Nanobody variants against a histidine kinase

The target was a histidine kinase, possibly a single domain of it: MIEKQFIKEDVPVAKVKIQSAEELMLLAHQALKDGDYDELASLAGSIRNISEDLVRMNNLGKLIEVASKLQKKSGVRLELVTRTERTETIEY

The starting nanobody, numbered sequentially along its chain, was: QLQLVESGGGLVQAGGSMRLSCAASGTSGIKYAGWHRQAPGKQRELVAKIYKGRTIYDDSVKGRFTISRDNTKNTVYLQMNSLKVEDTAVYYCAAIDANPNLELYWGQGTQVTVSS

Backbone model:
Amino acid sequence: MIEKQFIKEDVPVAKVKIQSAEELMLLAHQALKDGDYDELASLAGSIRNISEDLVRMNNLGKLIEVASKLQKKSGVRLELVTRTERTETIEY
Amino acid sequence: QLQLVESGGGLVQAGGSMRLSCAASGTSGIKYAGWHRQAPGKQRELVAKIYKGRTIYDDSVKGRFTISRDNTKNTVYLQMNSLKVEDTAVYYCAAIDANPNLELYWGQGTQVTVSS
């Protein structure tokens, strides 16, 4: 379930990214059948970029779920620092 | 950045007609254009698309809907005829900017409601 794979605030954006990836895959399939390999390569790049975003968003959701369980067991407050200098704080 | 603005949705009687418009800005050209729809409780599905001069329609709308584009206005149209209650959905415009990347953009959607 998409809602279980991502933090709640990411769910709407994740749904749109998945829909976009699905359409891009159909277009890439047609480009391959048409022998338009330059276009196929460009579409594959776009699909990869969306996939990398989805991986990061899914990993964040998993990380927050694990950290939440750890906080419940230990009572230790955790902060997450991302590559974009964003800090996520999990409150228990 | 490619921006898409849909218009033309609303309420229509079954058997009636409606034309949706999608104006694209922030681009020198569109490589792909399409219309998708999402009915309550269903996934977003393709209705019609134009790609490399080829048009493709979902079987449920074939013969009733026509996708077209006006390159001078960077605008994509969906002419919907013989509308049915099952055509009720939010209709989304989708497009790929020809430059610099082949990224897919979506509009915010326009509601189409077909009453019996």

All structures and binding changes described here were computed predictions, not laboratory observations.

Trial 1 changed the binder's Tyr32 to Glu in CDR1 and Tyr51 to Arg in CDR2. This variant was expected to bind more weakly than the starting design, which remained the incumbent, or best so far. Both tyrosines had rested against target Leu27, with Tyr32 hydrogen bonding to target Glu23 and Tyr51 to target Glu39. The variant could not be placed reliably. Charged side chains probably covered the leucine poorly, though neither edit could be blamed alone.

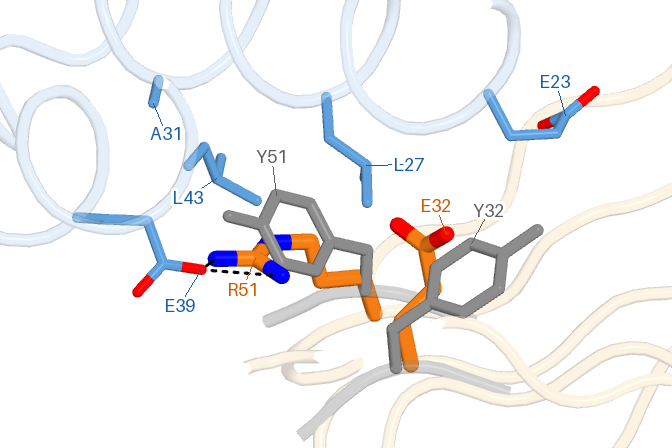
Tyr32 to Glu and Tyr51 to Arg near target Glu23, Leu27 and Glu39, with old side chains gray, new ones orange and target residues blue. Each close-up shows one of several predicted models, with close polar atoms joined by dashes; only those that persist from model to model count as bonds in the text.

Trial 2 changed Lys52 to Ile in CDR2. Predicted affinity diminished relative to the incumbent. The lysine had formed salt bridges with target Asp36 and Glu39. No dependable pose emerged for the variant, but a hydrocarbon side chain presumably had little to offer this acidic patch.

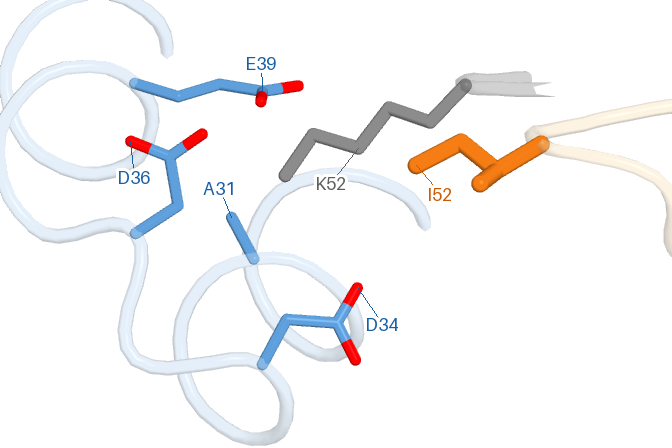
Lys52 to Ile beside target Asp34, Asp36 and Glu39.

With Tyr51 to Trp in trial 3, the nanobody ended up binding better in the model, and this variant became the incumbent. Tryptophan kept the packing against target Leu27 and Glu39 but gave up the hydrogen bond to Glu39. Its broader ring may have more than repaid that loss.

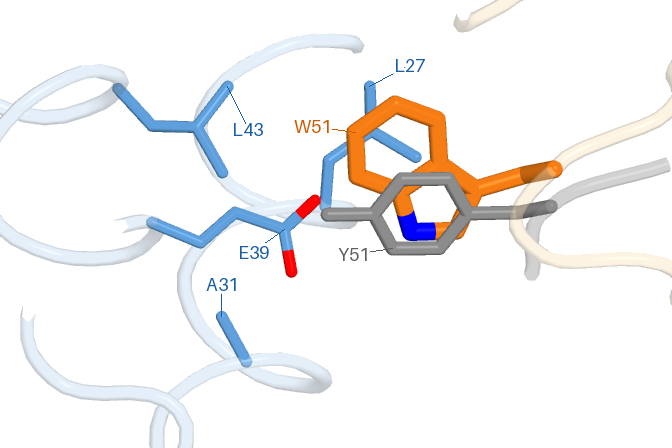
Tyr51 to Trp beside target Leu27, Glu39 and Leu43.

Trial 4 combined Trp51 to Ile with Ile96 to Phe in CDR3. The predicted advantage went to the incumbent. Trp51 had lain against target Leu27 and Glu39, whereas Ile96 had only grazed target Leu24 and Leu27. Losing the ring at 51 was a plausible cause, but the variant's placement was uncertain and the edits were not separated.

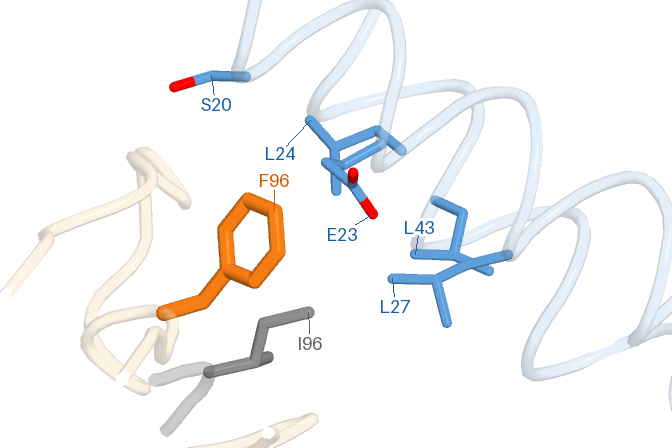
Ile96 to Phe near target Leu24 and Leu27.

Trial 5 changed Asn101 to Pro in CDR3. Binding was expected to be stronger than the incumbent's, and the edit was carried forward. The asparagine's backbone had hydrogen bonded to target Ser46, while proline only brushed target Ser42 and Ser46. Binder Pro100 also lost its backbone hydrogen bond to target Ser42. These contacts did not explain the gain, though proline may have stiffened the loop in a useful shape.

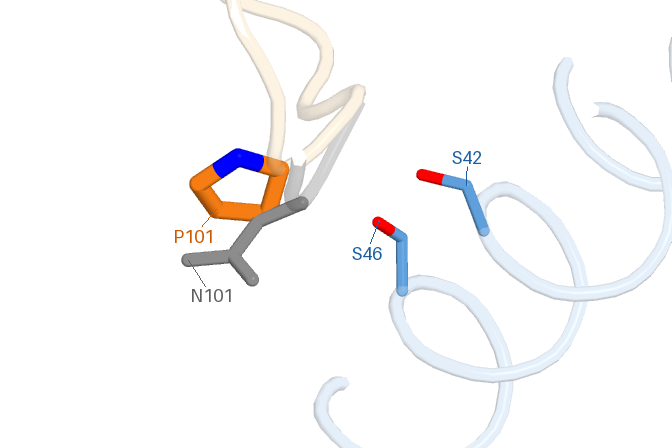
Asn101 to Pro beside target Ser42 and Ser46.

Trial 6 changed Leu104 to Arg in CDR3. Computed affinity fell far below the incumbent's. The leucine had nestled against Ser20, Glu23 and Leu24 on a target helix, and the variant had no trustworthy pose. Despite the nearby glutamate, this spot seemed to suit a compact nonpolar group better than a long charged one.

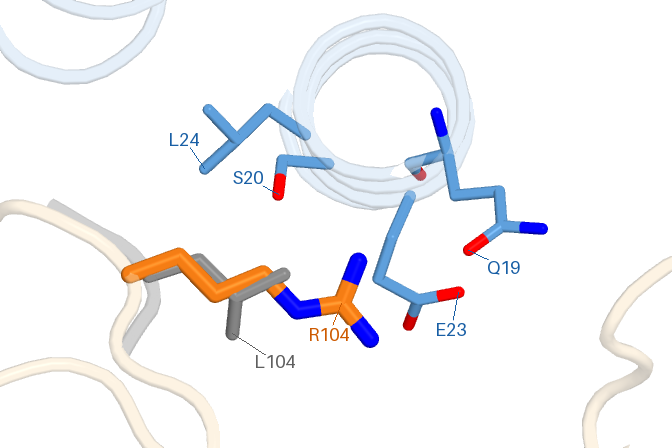
Leu104 to Arg, overlaid on the earlier design's pose, near target Ser20, Glu23 and Leu24.

With Trp51 to Ile alone in trial 7, the nanobody was predicted to bind far worse than the incumbent. There the tryptophan spanned target Leu27, Glu39 and Leu43, and without it the model settled on no clear arrangement. A short, branched side chain probably could not cover the same surface, so being hydrophobic appeared insufficient.

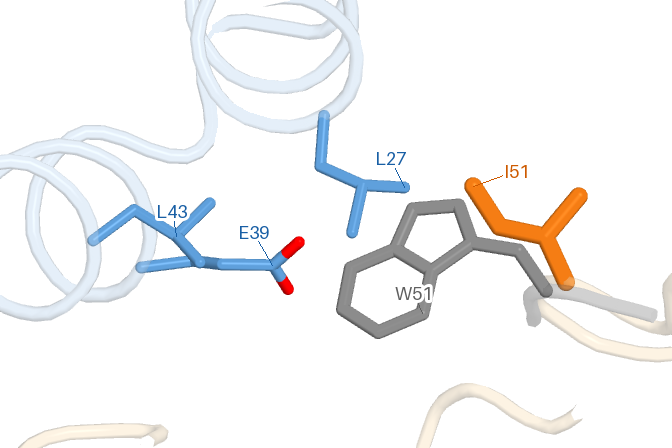
Trp51 to Ile beside target Leu27, Glu39 and Leu43.

Trial 8 set Tyr32 to Arg against the incumbent, which held a large advantage in predicted binding. The tyrosine had packed against target Glu23 and Leu27 while hydrogen bonding to the glutamate. Arginine might in principle have paired with that acid, but no reliable complex emerged. Together with trial 1, this suggested that neither charge could substitute for the ring.

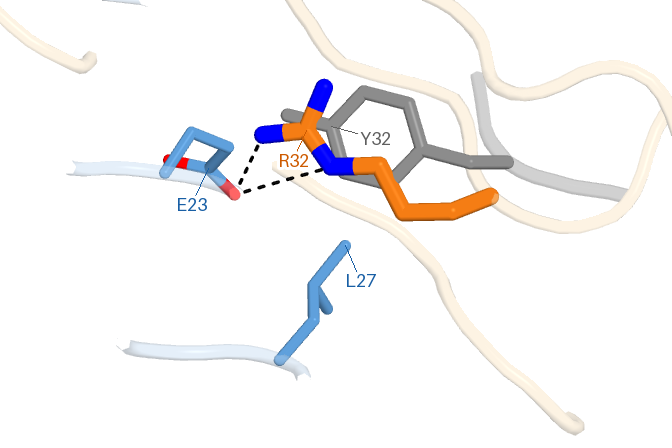
Tyr32 to Arg beside target Glu23 and Leu27.

Trial 9 changed Arg54 to Lys in CDR2. Binding was expected to be on par with that of the incumbent, which was kept. The arginine had formed a salt bridge with target Asp34, whereas lysine made no lasting contact. That bridge apparently contributed little, or a nearby positive charge was enough.

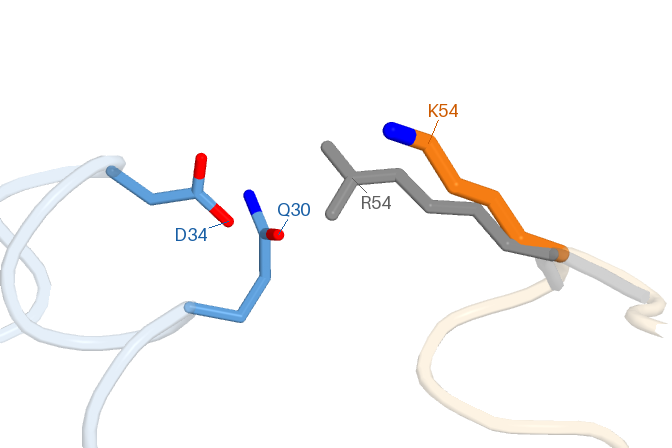
Arg54 to Lys near target Gln30 and Asp34.

Trial 10 changed Lys31 to Arg in CDR1. Modelled affinity diminished versus the incumbent. Lysine had scarcely reached target Glu39, and arginine formed a salt bridge with it, but binder Lys52 lost its packing against that same glutamate. The bulkier group may have gained its contact at a neighbor's expense.

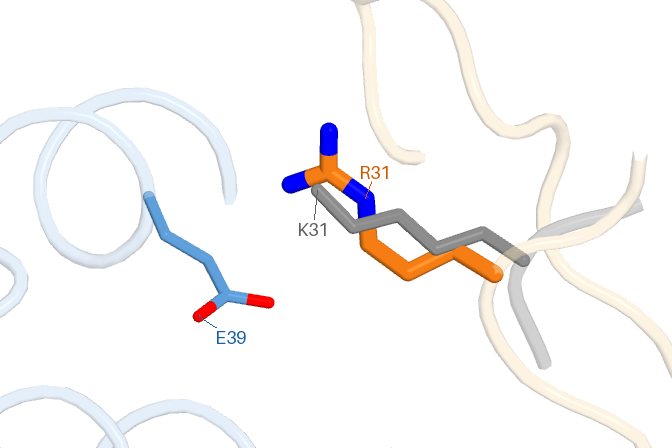
Lys31 to Arg beside target Glu39.

Trial 11 paired Ile30 to Leu in CDR1 with Trp51 to Tyr. The nanobody ended up with better predicted binding, and both edits passed into the new incumbent. Neither side chain at 30 touched the target steadily. Tyr51 kept the packing on target Leu27 and Glu39, exchanged Leu43 for Gln30 and restored the hydrogen bond to Glu39. Binder Lys31 and Leu102 gained packing against that glutamate, while binder Lys52 lost it. Tryptophan had beaten tyrosine in trial 3, so Leu30 may have helped indirectly, but the background had changed and neither edit could be credited alone.

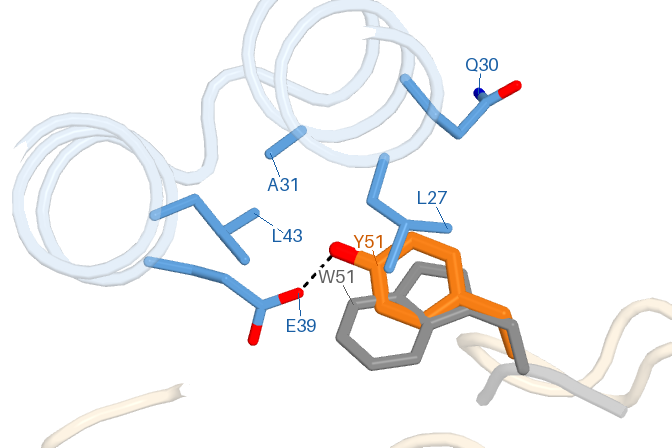
Trp51 to Tyr beside target Leu27, Gln30, Glu39 and Leu43.

Trial 12 combined Tyr51 to Thr with Leu102 to Asn in CDR3. The predicted advantage lay heavily with the incumbent. Tyr51 had covered target Leu27, Gln30 and Glu39. Leu102 had sat against target Glu39, Ser42 and Leu43, its backbone hydrogen bonding to Ser42 and Ser46. The variant's position was unresolved. Both edits removed nonpolar surface, a likely cost that could not be divided between them.

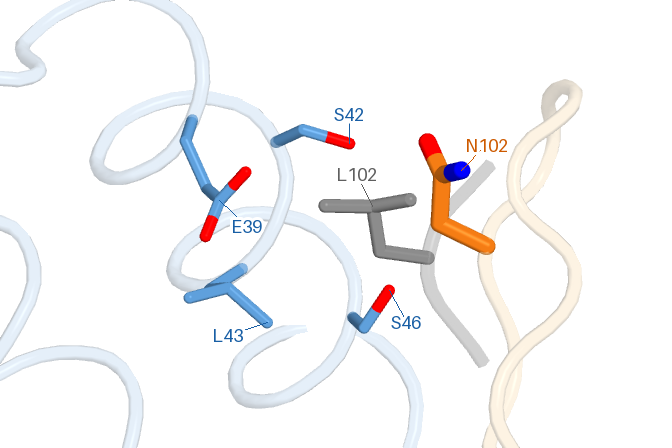
Leu102 to Asn, overlaid on the earlier design's pose, near target Glu39, Ser42, Leu43 and Ser46.

Trial 13 changed Pro101 to Asp. Binding was expected to be far weaker than the incumbent's. Proline had lightly touched target Ser42, and aspartate made no persistent contact. Binder Tyr51 lost its packing on target Gln30, while binder Trp106 gained packing on target Val16. Such small shifts hardly explained the drop. A looser loop, or a negative charge facing an acidic surface, might have been responsible.

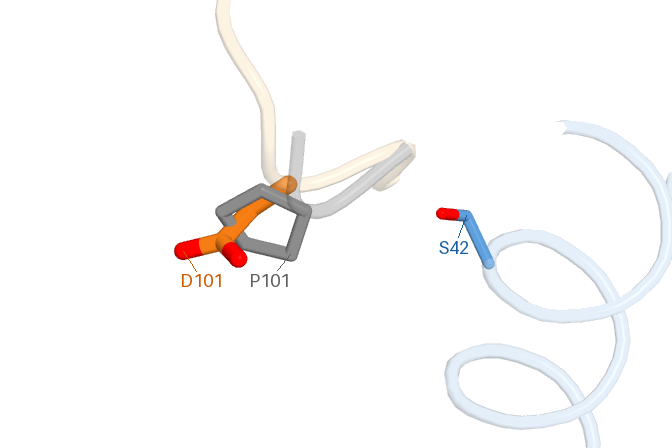
Pro101 to Asp near target Ser42.

Trial 14 changed Lys52 to Asn. Predicted affinity was about the same, and the incumbent stayed. Lysine's salt bridges, now with target Asp34 and Asp36, gave way to a hydrogen bond from asparagine to target Glu39. Set beside the isoleucine of trial 2, this suggested that the position needed polarity more than a full charge.

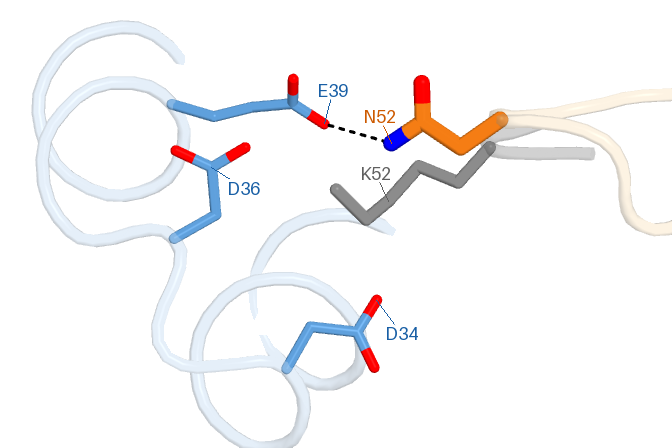
Lys52 to Asn beside target Asp34, Asp36 and Glu39.

Trial 15 joined Tyr51 to Lys with Glu103 to Gln in CDR3. The nanobody ended up binding far worse than the incumbent in the model, with no convincing pose. Glu103 had only skimmed target Ser46, whereas Tyr51 had supplied both packing and a hydrogen bond. Losing the ring was the likelier cause, although the pairing left this unproven.

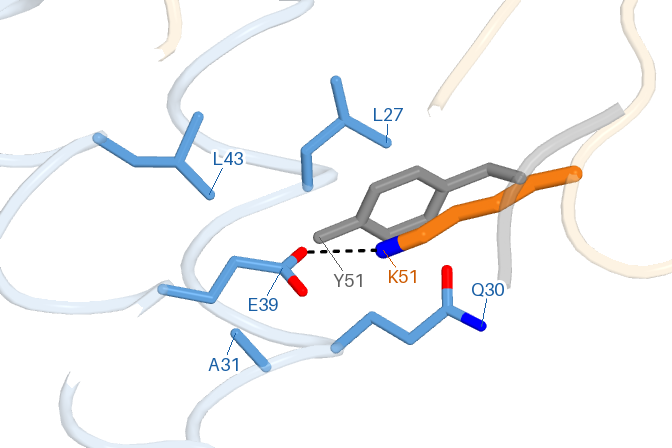
Tyr51 to Lys beside target Leu27, Gln30 and Glu39.

Trial 16 compared Tyr51 to Phe with the incumbent, and predicted binding favored the incumbent. Phenylalanine still lay against target Leu27 and Glu39 but lost the Gln30 contact and the hydrogen bond to Glu39, while binder Lys52 regained packing on that glutamate. A ring of this size seemed to benefit from its hydroxyl, which the larger tryptophan had managed without.

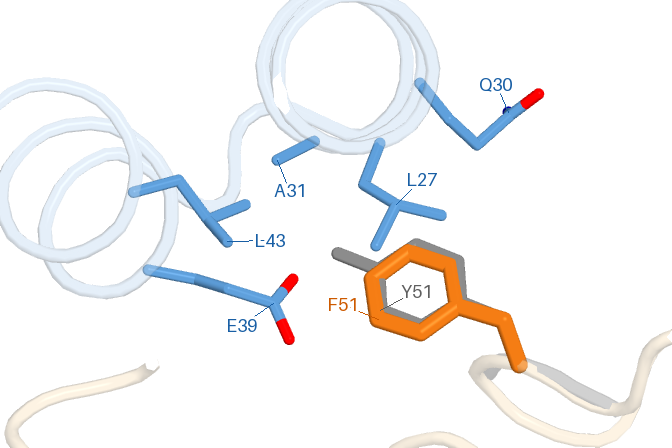
Tyr51 to Phe beside target Leu27, Gln30 and Glu39.

The best design overall came from trial 11: QLQLVESGGGLVQAGGSMRLSCAASGTSGLKYAGWHRQAPGKQRELVAKIYKGRTIYDDSVKGRFTISRDNTKNTVYLQMNSLKVEDTAVYYCAAIDANPPLELYWGQGTQVTVSS

It differed from the start by Ile30 to Leu and Asn101 to Pro, with position 51 back at tyrosine. It was predicted to bind far better than the start, and its interface was modelled with moderate confidence.

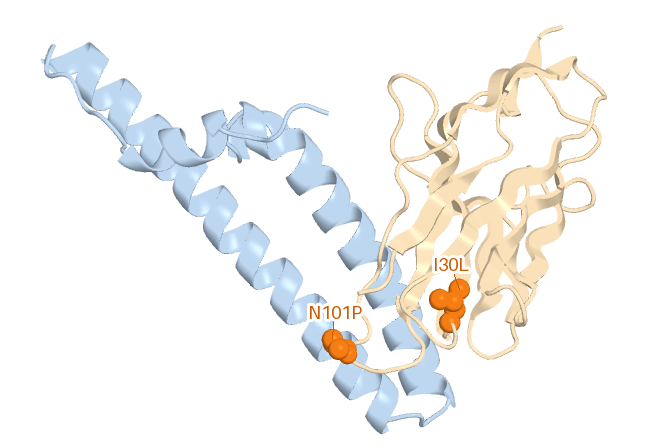
The final complex, with the target pale blue, the binder pale orange and the side chains that differ from the start as orange spheres.

Against this largely helical site, the predictions favored aromatic residues at binder positions 32 and 51, covering target Leu27 and reaching Glu23 and Glu39, respectively. Tyrosine suited both positions, and tryptophan also served at 51. In CDR3 they favored Leu102 against target Leu43, Leu104 against target Leu24, and proline at 101, perhaps for loop shape. Binder Leu30 belonged to the best design without any steady target contact.

Around that core, the favored design met target acids with polar or basic side chains: binder Lys31 with Glu39, Lys49 with Glu23, Lys52 with Asp34 and Asp36, and Arg54 with Asp34. Asparagine at 52 and lysine at 54 were tolerated. The predictions argued against nonaromatic residues or phenylalanine at 51, arginine at 31, 32 or 104, isoleucine at 52, aspartate at 101 and, less certainly, glutamate at 32 or asparagine at 102.